The target is a thioredoxin from Bacteroidota: MKKLLPLLLFFAVTGTRAQDLKTFKAYDPNADAAAGIAKAVALAKKEKKHVFISVGGNWCIWCARFDHFTKADPSIDSVVKKGYIVYHLNYSKENKNLPVLAGFAFPQRFGFPVFLILNEEGKLIHTQNSSYLEEGKGYSKEKVMGFFADWTPGAMDPGKYKEQ

The starting design is a 63-residue minibinder: VPPGLSPMQARALRQMMMPLIDAAENGPEGLSDDEKEGIEYQLDFYDDDPEFMRAYEEAVAAL

In silico complex, binder last:
Amino acid sequence: MKKLLPLLLFFAVTGTRAQDLKTFKAYDPNADAAAGIAKAVALAKKEKKHVFISVGGNWCIWCARFDHFTKADPSIDSVVKKGYIVYHLNYSKENKNLPVLAGFAFPQRFGFPVFLILNEEGKLIHTQNSSYLEEGKGYSKEKVMGFFADWTPGAMDPGKYKEQ
Amino acid sequence: VPPGLSPMQARALRQMMMPLIDAAENGPEGLSDDEKEGIEYQLDFYDDDPEFMRAYEEAVAAL
Repeated sequence: MKKLLPLLLFFAVTGTRAQDLKTFKAYDPNADAAAGIAKAVALAKKEKKHVFISVGGNWCIWCARFDHFTKADPSIDSVVKKGYIVYHLNYSKENKNLPVLAGFAFPQRFGFPVFLILNEEGKLIHTQNSSYLEEGKGYSKEKVMGFFADWTPGAMDPGKYKEQ
Repeated sequence: VPPGLSPMQARALRQMMMPLIDAAENGPEGLSDDEKEGIEYQLDFYDDDPEFMRAYEEAVAAL
């Protein structure tokens, strides 16, 4: 069913911009997500990091925007690399990864992308609705930096919250 | 949130409608090829769900 076609005829334009989605291949629909996440958790434990999981797909423009935004900004990229092992969890028509998502309390209910933070034991410690990080047609540097800074192992070090 | 939609569906509808609303207000030049492709993929994702399609068609008709 081509329900978009009548609307697209009203919005036909001759000019196009460079395609963010044509080269965006961060997600693998054929991956064994449970095995990939277990590997990421093992590496996070070795490197004293948490795991940042981006749930979405190569079809998802907001997922591509987030990935490009965080990699293009050196201060954000540094915080992510220092604090996290990154895993892209695929959700697509080919593979919705429903058993894995059920194990994380159905984060797809927030739409895509949605972000999960696991500690080095693989425990889900945070789910982030990405709409709260948006600004215009992209993302807020301040909000994205705050999100990543708040969920590092260092931010959750009990020693920082002891009485002195 | 439109009645009869899950939270996931309501979020998808909002994401699809944002660029269409912008194009209706500011002209079709603002609707990128990536936005068109994303809308078409998401629409195809839900095209056999009559509650979603009704909500989508109503929202488009209101533009």

The binder's first helix lies against target residues Gln108 to Phe112 and Asn129 to Lys137. Its second helix covers target Trp59, with the basic target residues Arg65, Lys93 and Lys96 around the site. Every structure and outcome here is computed, and none is measured at the bench.

## Trial 1

What does Pro7Gln/Pro28Phe/Tyr41Gln do to affinity for the target? It leaves predicted affinity about unchanged. The binder shifts, and its Gln41 keeps touching target Trp59, trading tyrosine's hydrogen bond to the target Lys93 backbone for contact with target Leu21. Binder position 28 lets go of target Phe11. The starting design remains the parent sequence.

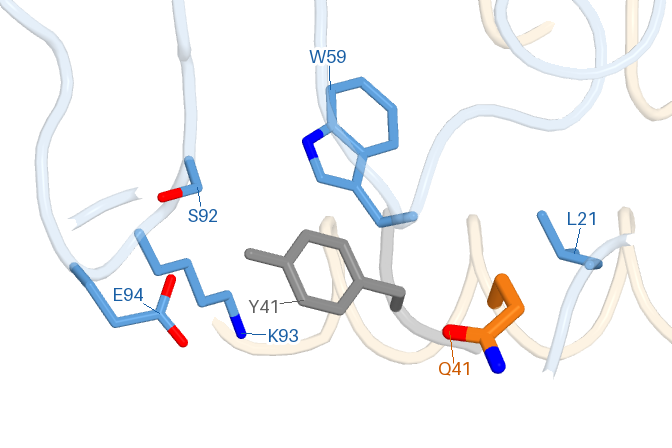
Tyr41Gln near target Leu21, Trp59 and Lys93, with the old side chain gray, the new orange and the target blue. In every panel, a dashed line is a polar contact in that particular model; the text goes by what most predictions agree on, which may be fewer bonds.

## Trial 2

True or false: with Glu37Leu, the binder binds less well than the parent sequence? False; it is predicted to bind far better. Glutamate only grazes target Gln19, whereas leucine settles against target Leu21 and Lys22 as the pose shifts. A nonpolar side chain probably suits that leucine and the lysine's carbon stem. The change carries forward.

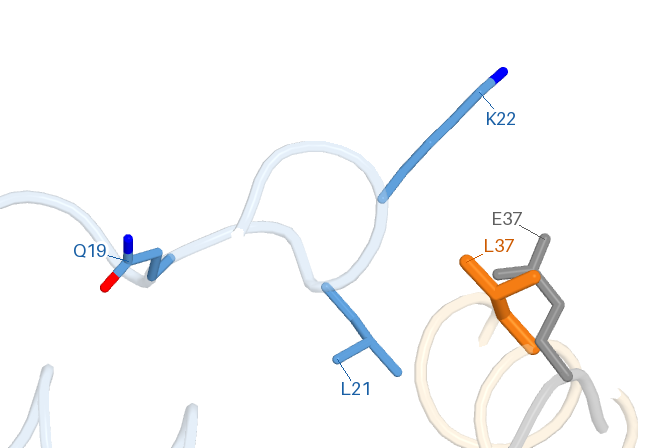
Glu37Leu beside target Gln19, Leu21 and Lys22.

## Trial 3

Can Met8Arg/Glu29Asp/Asp34Glu be regarded as beneficial? No, it is strongly detrimental to predicted binding. Binder Arg8 hydrogen-bonds to target Tyr91 but gives up methionine's packing there and on target Gln108. Binder Glu34 leaves target Leu21 for target Arg65, which loses its salt bridge to binder Glu35. Either rearrangement could be costly.

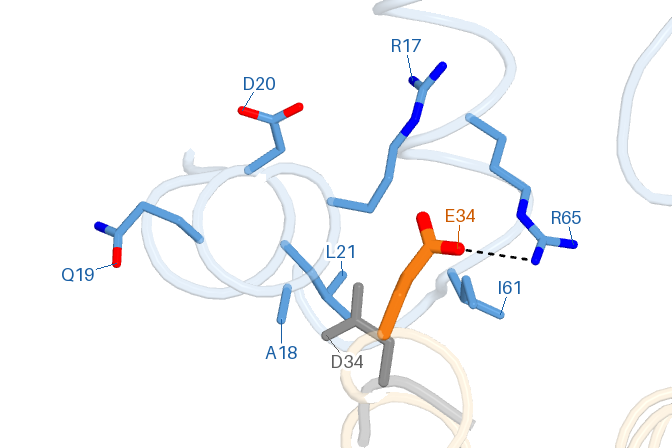
Asp34Glu among target Arg17, Leu21, Ile61 and Arg65.

## Trial 4

Where does Leu37Val/Tyr41Val/Asp47Lys stand relative to the parent sequence? Far behind in predicted binding. Neither valine reaches target Leu21, and binder Lys47 sets a positive charge beside target Lys93, where aspartate forms a salt bridge. Lost packing and repulsion may both contribute.

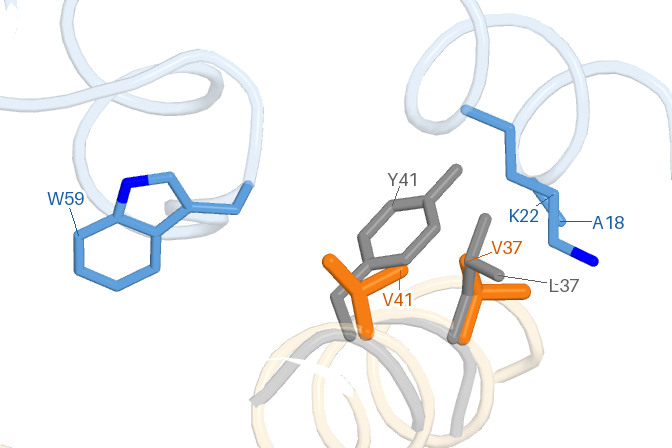
Leu37Val/Tyr41Val near target Ala18, Lys22 and Trp59, with the old binder overlaid on the new pose.

## Trial 5

What does Arg11Lys/Gln42Ser/Phe45Gln do to affinity? It raises predicted affinity, and all three changes carry forward. Binder Lys11 keeps hydrogen bonds to target Phe110, Asn129 and Ser130 and adds Ser131, but lacks arginine's salt bridge to target Glu134. Binder Gln45 bonds to the target Lys93 backbone. Binder Ser42 eases off target Trp59 while binder Tyr46 moves in. No single change can claim the gain.

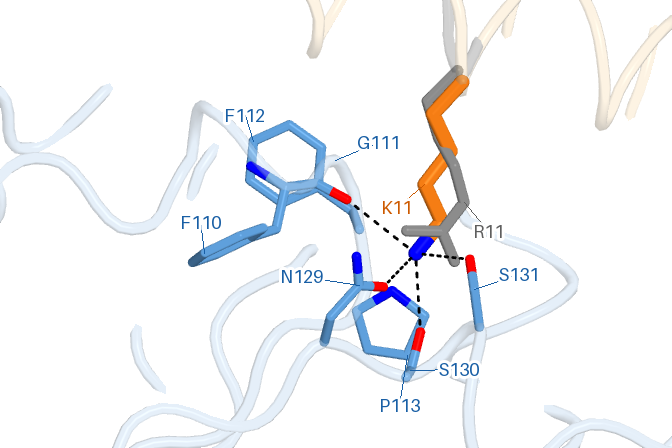
Arg11Lys beside target Phe110, Asn129, Ser130 and Ser131.

## Trial 6

True or false: Lys11Gln/Asp22Glu/Gln45Val weakens binding? False; modelled binding improves, making this the parent sequence. Binder Glu22 keeps the salt bridge to target Lys137, binder Val45 rests on target Trp59, and binder Asp44 gains a bridge to target Lys93. Yet positions 11 and 45 both lose hydrogen bonds, so the contacts explain the gain poorly.

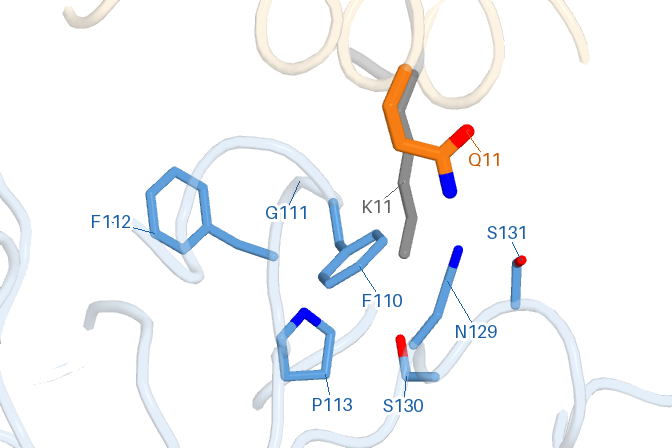
Lys11Gln beside target Phe110, Gly111 and Asn129.

## Trial 7

Is Glu22Asp/Gly30Thr/Val45Gln beneficial? No, it is predicted to matter little, and the parent sequence stays. Binder positions 22 and 30 hold target Lys137 as before. Binder Gln45 recovers its hydrogen bond to target Lys93 while binder Asp44 loses its bridge there, perhaps an even trade.

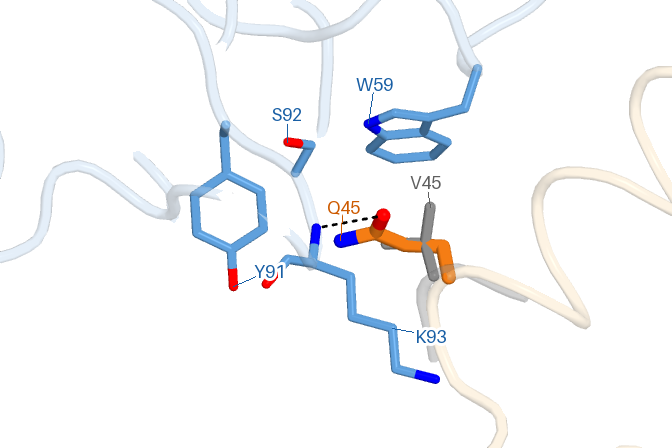
Val45Gln near target Trp59, Ser92 and Lys93, with the old binder overlaid on the new pose.

## Trial 8

Where does Asp34Tyr/Val45Asp/Asp48Tyr stand? Far behind the parent sequence in predicted binding, with no reliable placement from which to read contacts. Putting a charge where binder Val45 meets target Trp59 may hurt, as may removing the acid paired with target Lys96.

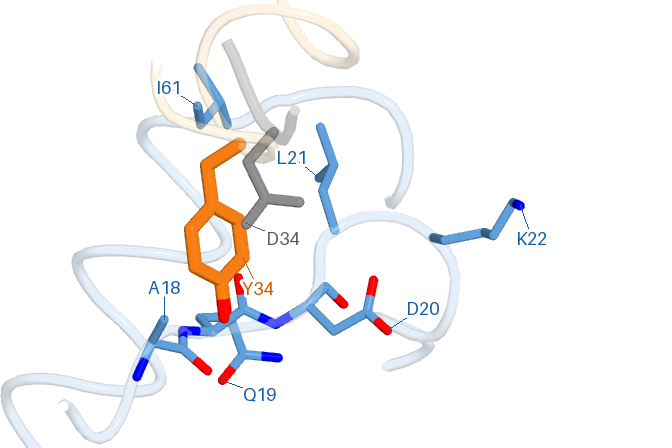
Asp34Tyr near target Asp20 and Leu21, with the variant overlaid on the earlier pose.

## Trial 9

What does Gln11Asn/Leu37Phe/Val45Ile do to affinity? It lowers predicted affinity sharply. Binder Asn11 bonds to the target Arg109 backbone and binder Ile45 stays on target Trp59, but binder Phe37 loses target Lys22. The pose shifts, and binder Arg14 parts from target Glu134. Even chemically similar replacements can apparently unsettle both helices.

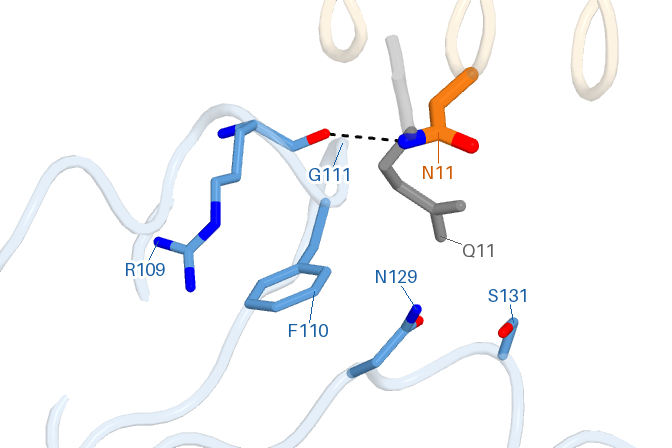
Gln11Asn beside target Arg109, Phe110 and Gly111.

## Trial 10

True or false: Glu35Asp/Leu37Arg/Tyr41Ile binds less well than the parent sequence? True, far less well by prediction, and its position on the target is uncertain. Arginine brings charge to the spot where binder Leu37 meets target Leu21 and Lys22, a plausible mismatch, though the other changes may share the blame.

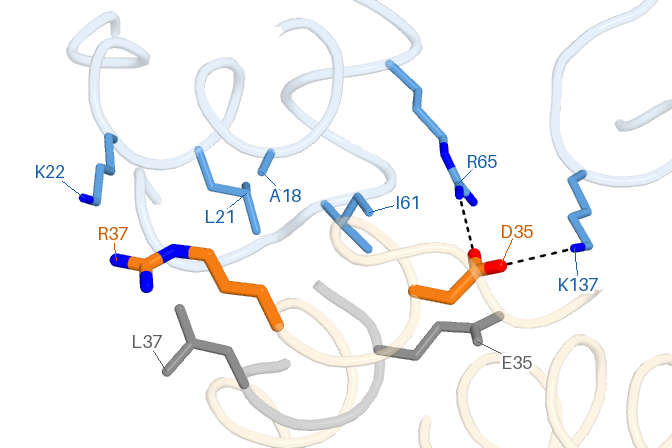
Glu35Asp/Leu37Arg with target Leu21, Lys22, Arg65 and Lys137.

## Trial 11

Does Glu35Asp/Asp44Glu/Val45Phe help engage the target? No, computed binding is much worse. Binder Asp35 keeps both salt bridges, and binder Phe45 touches more of the target than valine does. However, binder Glu44 loses the bridge to target Lys93, and binder Asp34 and Tyr46 leave target Leu21 and Trp59, respectively. These losses may outweigh the added packing.

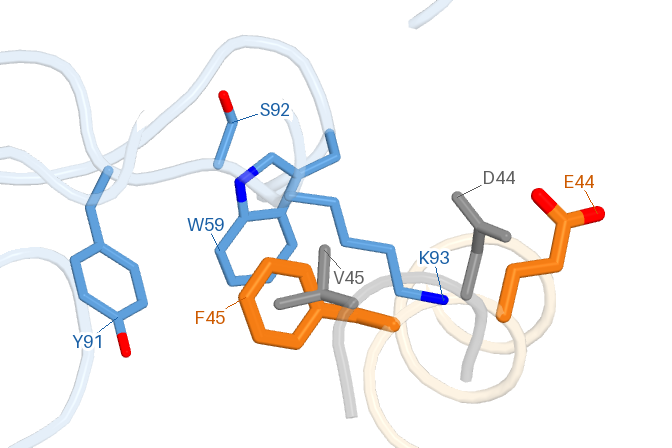
Asp44Glu/Val45Phe beside target Trp59, Tyr91 and Lys93.

## Trial 12

Where does Gln11Lys/Gly30Thr/Phe52Leu stand? Ahead in predicted binding, so it becomes the parent sequence. Binder Lys11 restores hydrogen bonds to target Phe110, Asn129 and Ser130, and binder Arg14 gains one to target Ser131. Binder Thr30 keeps glycine's backbone bond, while binder Leu52 makes no lasting contact. Lysine is a likely contributor, but is not tested alone.

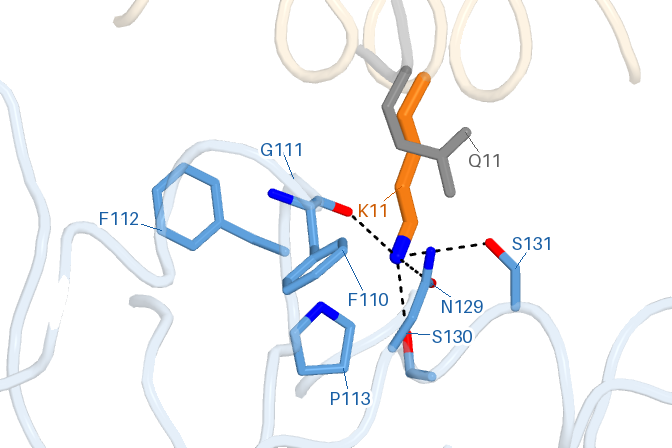
Gln11Lys beside target Phe110, Asn129 and Ser130.

## Trial 13

What does Met8Arg/Lys11Arg/Asp34Glu do to affinity? It lowers expected affinity. Binder Arg8 retains only target Gln108, losing Tyr91, Arg109 and Phe112. Binder Arg11 drops the hydrogen bonds to target Phe110 and Ser130. Broader packing by binder Glu34 apparently fails to compensate.

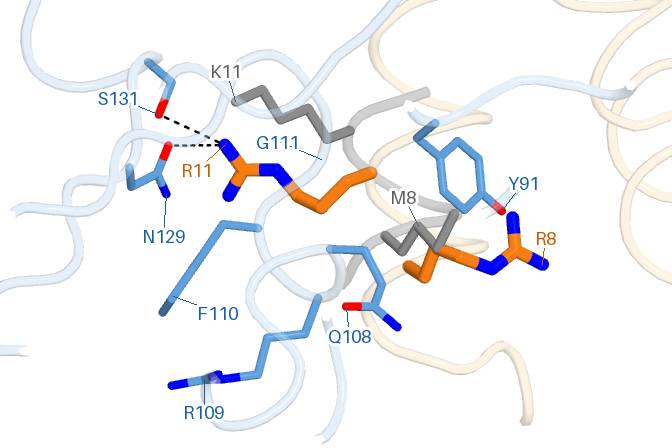
Met8Arg/Lys11Arg near target Tyr91, Gln108, Phe110 and Asn129.

## Trial 14

True or false: Met18Asp/Thr30Trp/Leu37Val weakens binding? False; it is predicted to bind about as well, and the parent sequence stays. Here binder Val37 preserves contact with target Leu21 and Lys22. Binder position 30 holds target Lys137 through a backbone bond, which may explain its tolerance, and position 18 hardly meets the target.

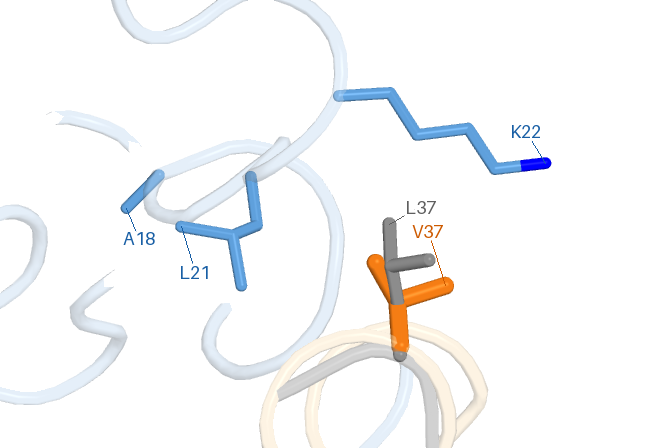
Leu37Val beside target Ala18, Leu21 and Lys22.

## Trial 15

Can Tyr41Trp be regarded as beneficial? No, it is inconsequential for modelled binding and is not kept. Either ring spans target Leu21 and Trp59, so the larger one seems to add nothing.

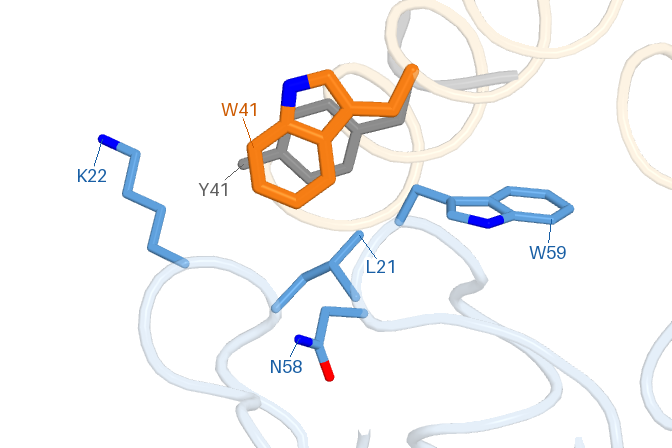
Tyr41Trp beside target Leu21 and Trp59.

## Trial 16

Where does Asp33Met/Glu35Lys/Asp48Glu stand? Far behind the parent sequence in predicted binding. Binder Lys35 forfeits salt bridges to target Arg65 and Lys137 and probably repels that arginine. Binder Glu48, though still acidic, loses target Lys96, while binder Met33 stays clear of the target.

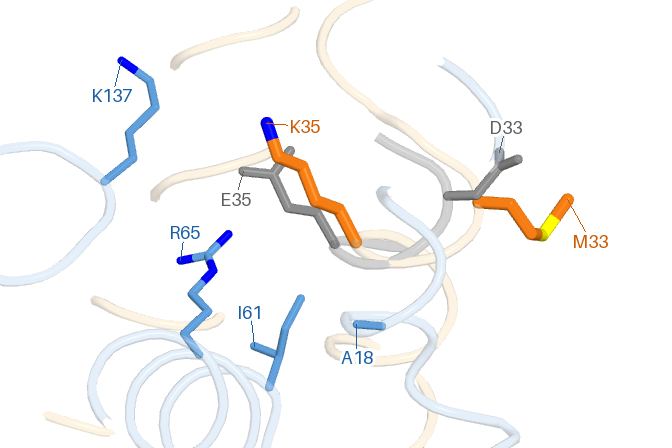
Asp33Met/Glu35Lys with target Ile61, Arg65 and Lys137.

## Trial 17

What does Met8Tyr/Lys11Gly/Asp33Tyr do to affinity? It greatly lowers predicted affinity. Lacking a side chain, binder Gly11 loses all of lysine's contacts. Binder Tyr8 keeps target Tyr91 and Gln108 but not Arg109 or Phe112. The pose shifts, suggesting a poorly anchored first helix.

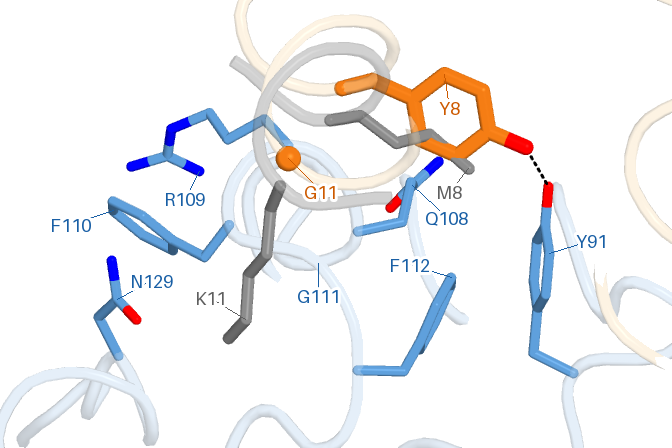
Met8Tyr/Lys11Gly near target Tyr91, Gln108, Phe110 and Phe112.

## Trial 18

True or false: Gln15Ile/Ser42Leu/Val45Trp binds less well than the parent sequence? True; predicted binding falls steeply, and no dependable pose emerges. Isoleucine's side chain cannot reproduce binder Gln15's hydrogen bond to the target Phe112 backbone, and the two bulkier residues may crowd target Trp59. Both explanations are conjecture.

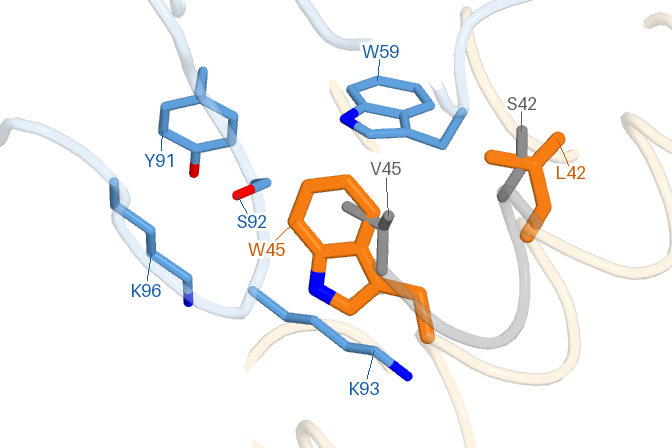
Ser42Leu/Val45Trp with target Trp59, Tyr91 and Lys93.

## Trial 19

Is Met8Glu/Leu37Val/Ser42Glu beneficial? No, it is detrimental to predicted binding. Binder Val37 keeps its partners and binder Glu42 reaches target Trp59. But binder Glu8 loses target Arg109 and Phe112, and binder Lys11 loses its hydrogen bonds, pointing to the first helix as the likely problem.

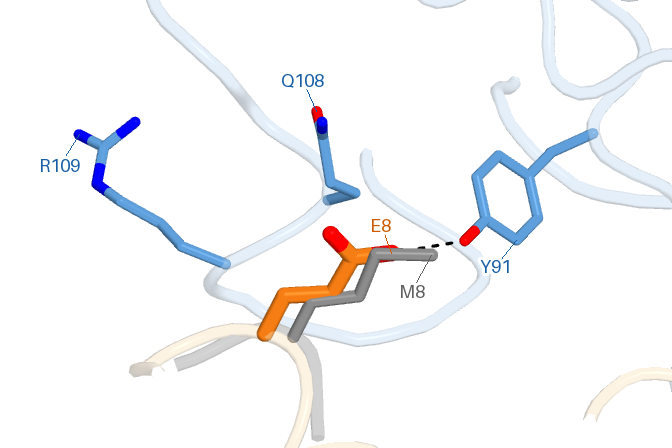
Met8Glu near target Tyr91, Gln108 and Arg109, with the old binder overlaid on the new pose.

## What the target wants

The best design comes from trial 12: VPPGLSPMQAKALRQMMMPLIEAAENGPETLSDDEKLGIEYSLDVYDDDPELMRAYEEAVAAL

It carries Arg11Lys/Asp22Glu/Gly30Thr/Glu37Leu/Gln42Ser/Phe45Val/Phe52Leu and is predicted to bind far better than the start, with a confidently modelled interface.

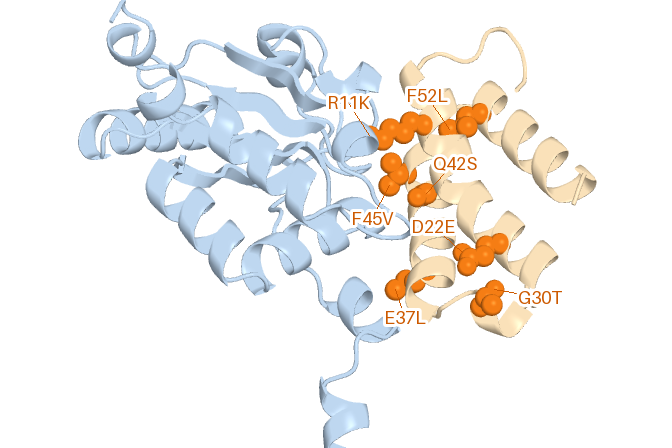
The final complex, with the target pale blue, the binder pale orange and side chains that differ from the start as orange spheres.

The predictions most clearly favor a medium-sized nonpolar side chain at binder position 37, against target Leu21 and Lys22. Leucine gives the only isolated gain, and valine is tolerated in one combination. Over target Trp59, tyrosine and tryptophan serve equally at binder position 41, and valine suffices at 45.

On the binder's first helix, they favor flexible, nonpolar Met8 against target Tyr91 and Phe112, with binder Lys11 and Gln15 supplying hydrogen bonds to the target backbone. They also favor acids at binder positions 22, 35, 44, 47 and 48, facing target Arg65, Lys93, Lys96 and Lys137. These preferences are less certain, since they rest on contacts and combined changes. With the same caution, the predictions argue against replacing binder Met8, removing the side chain at 11, or placing positive charge at 35, 37 or 47.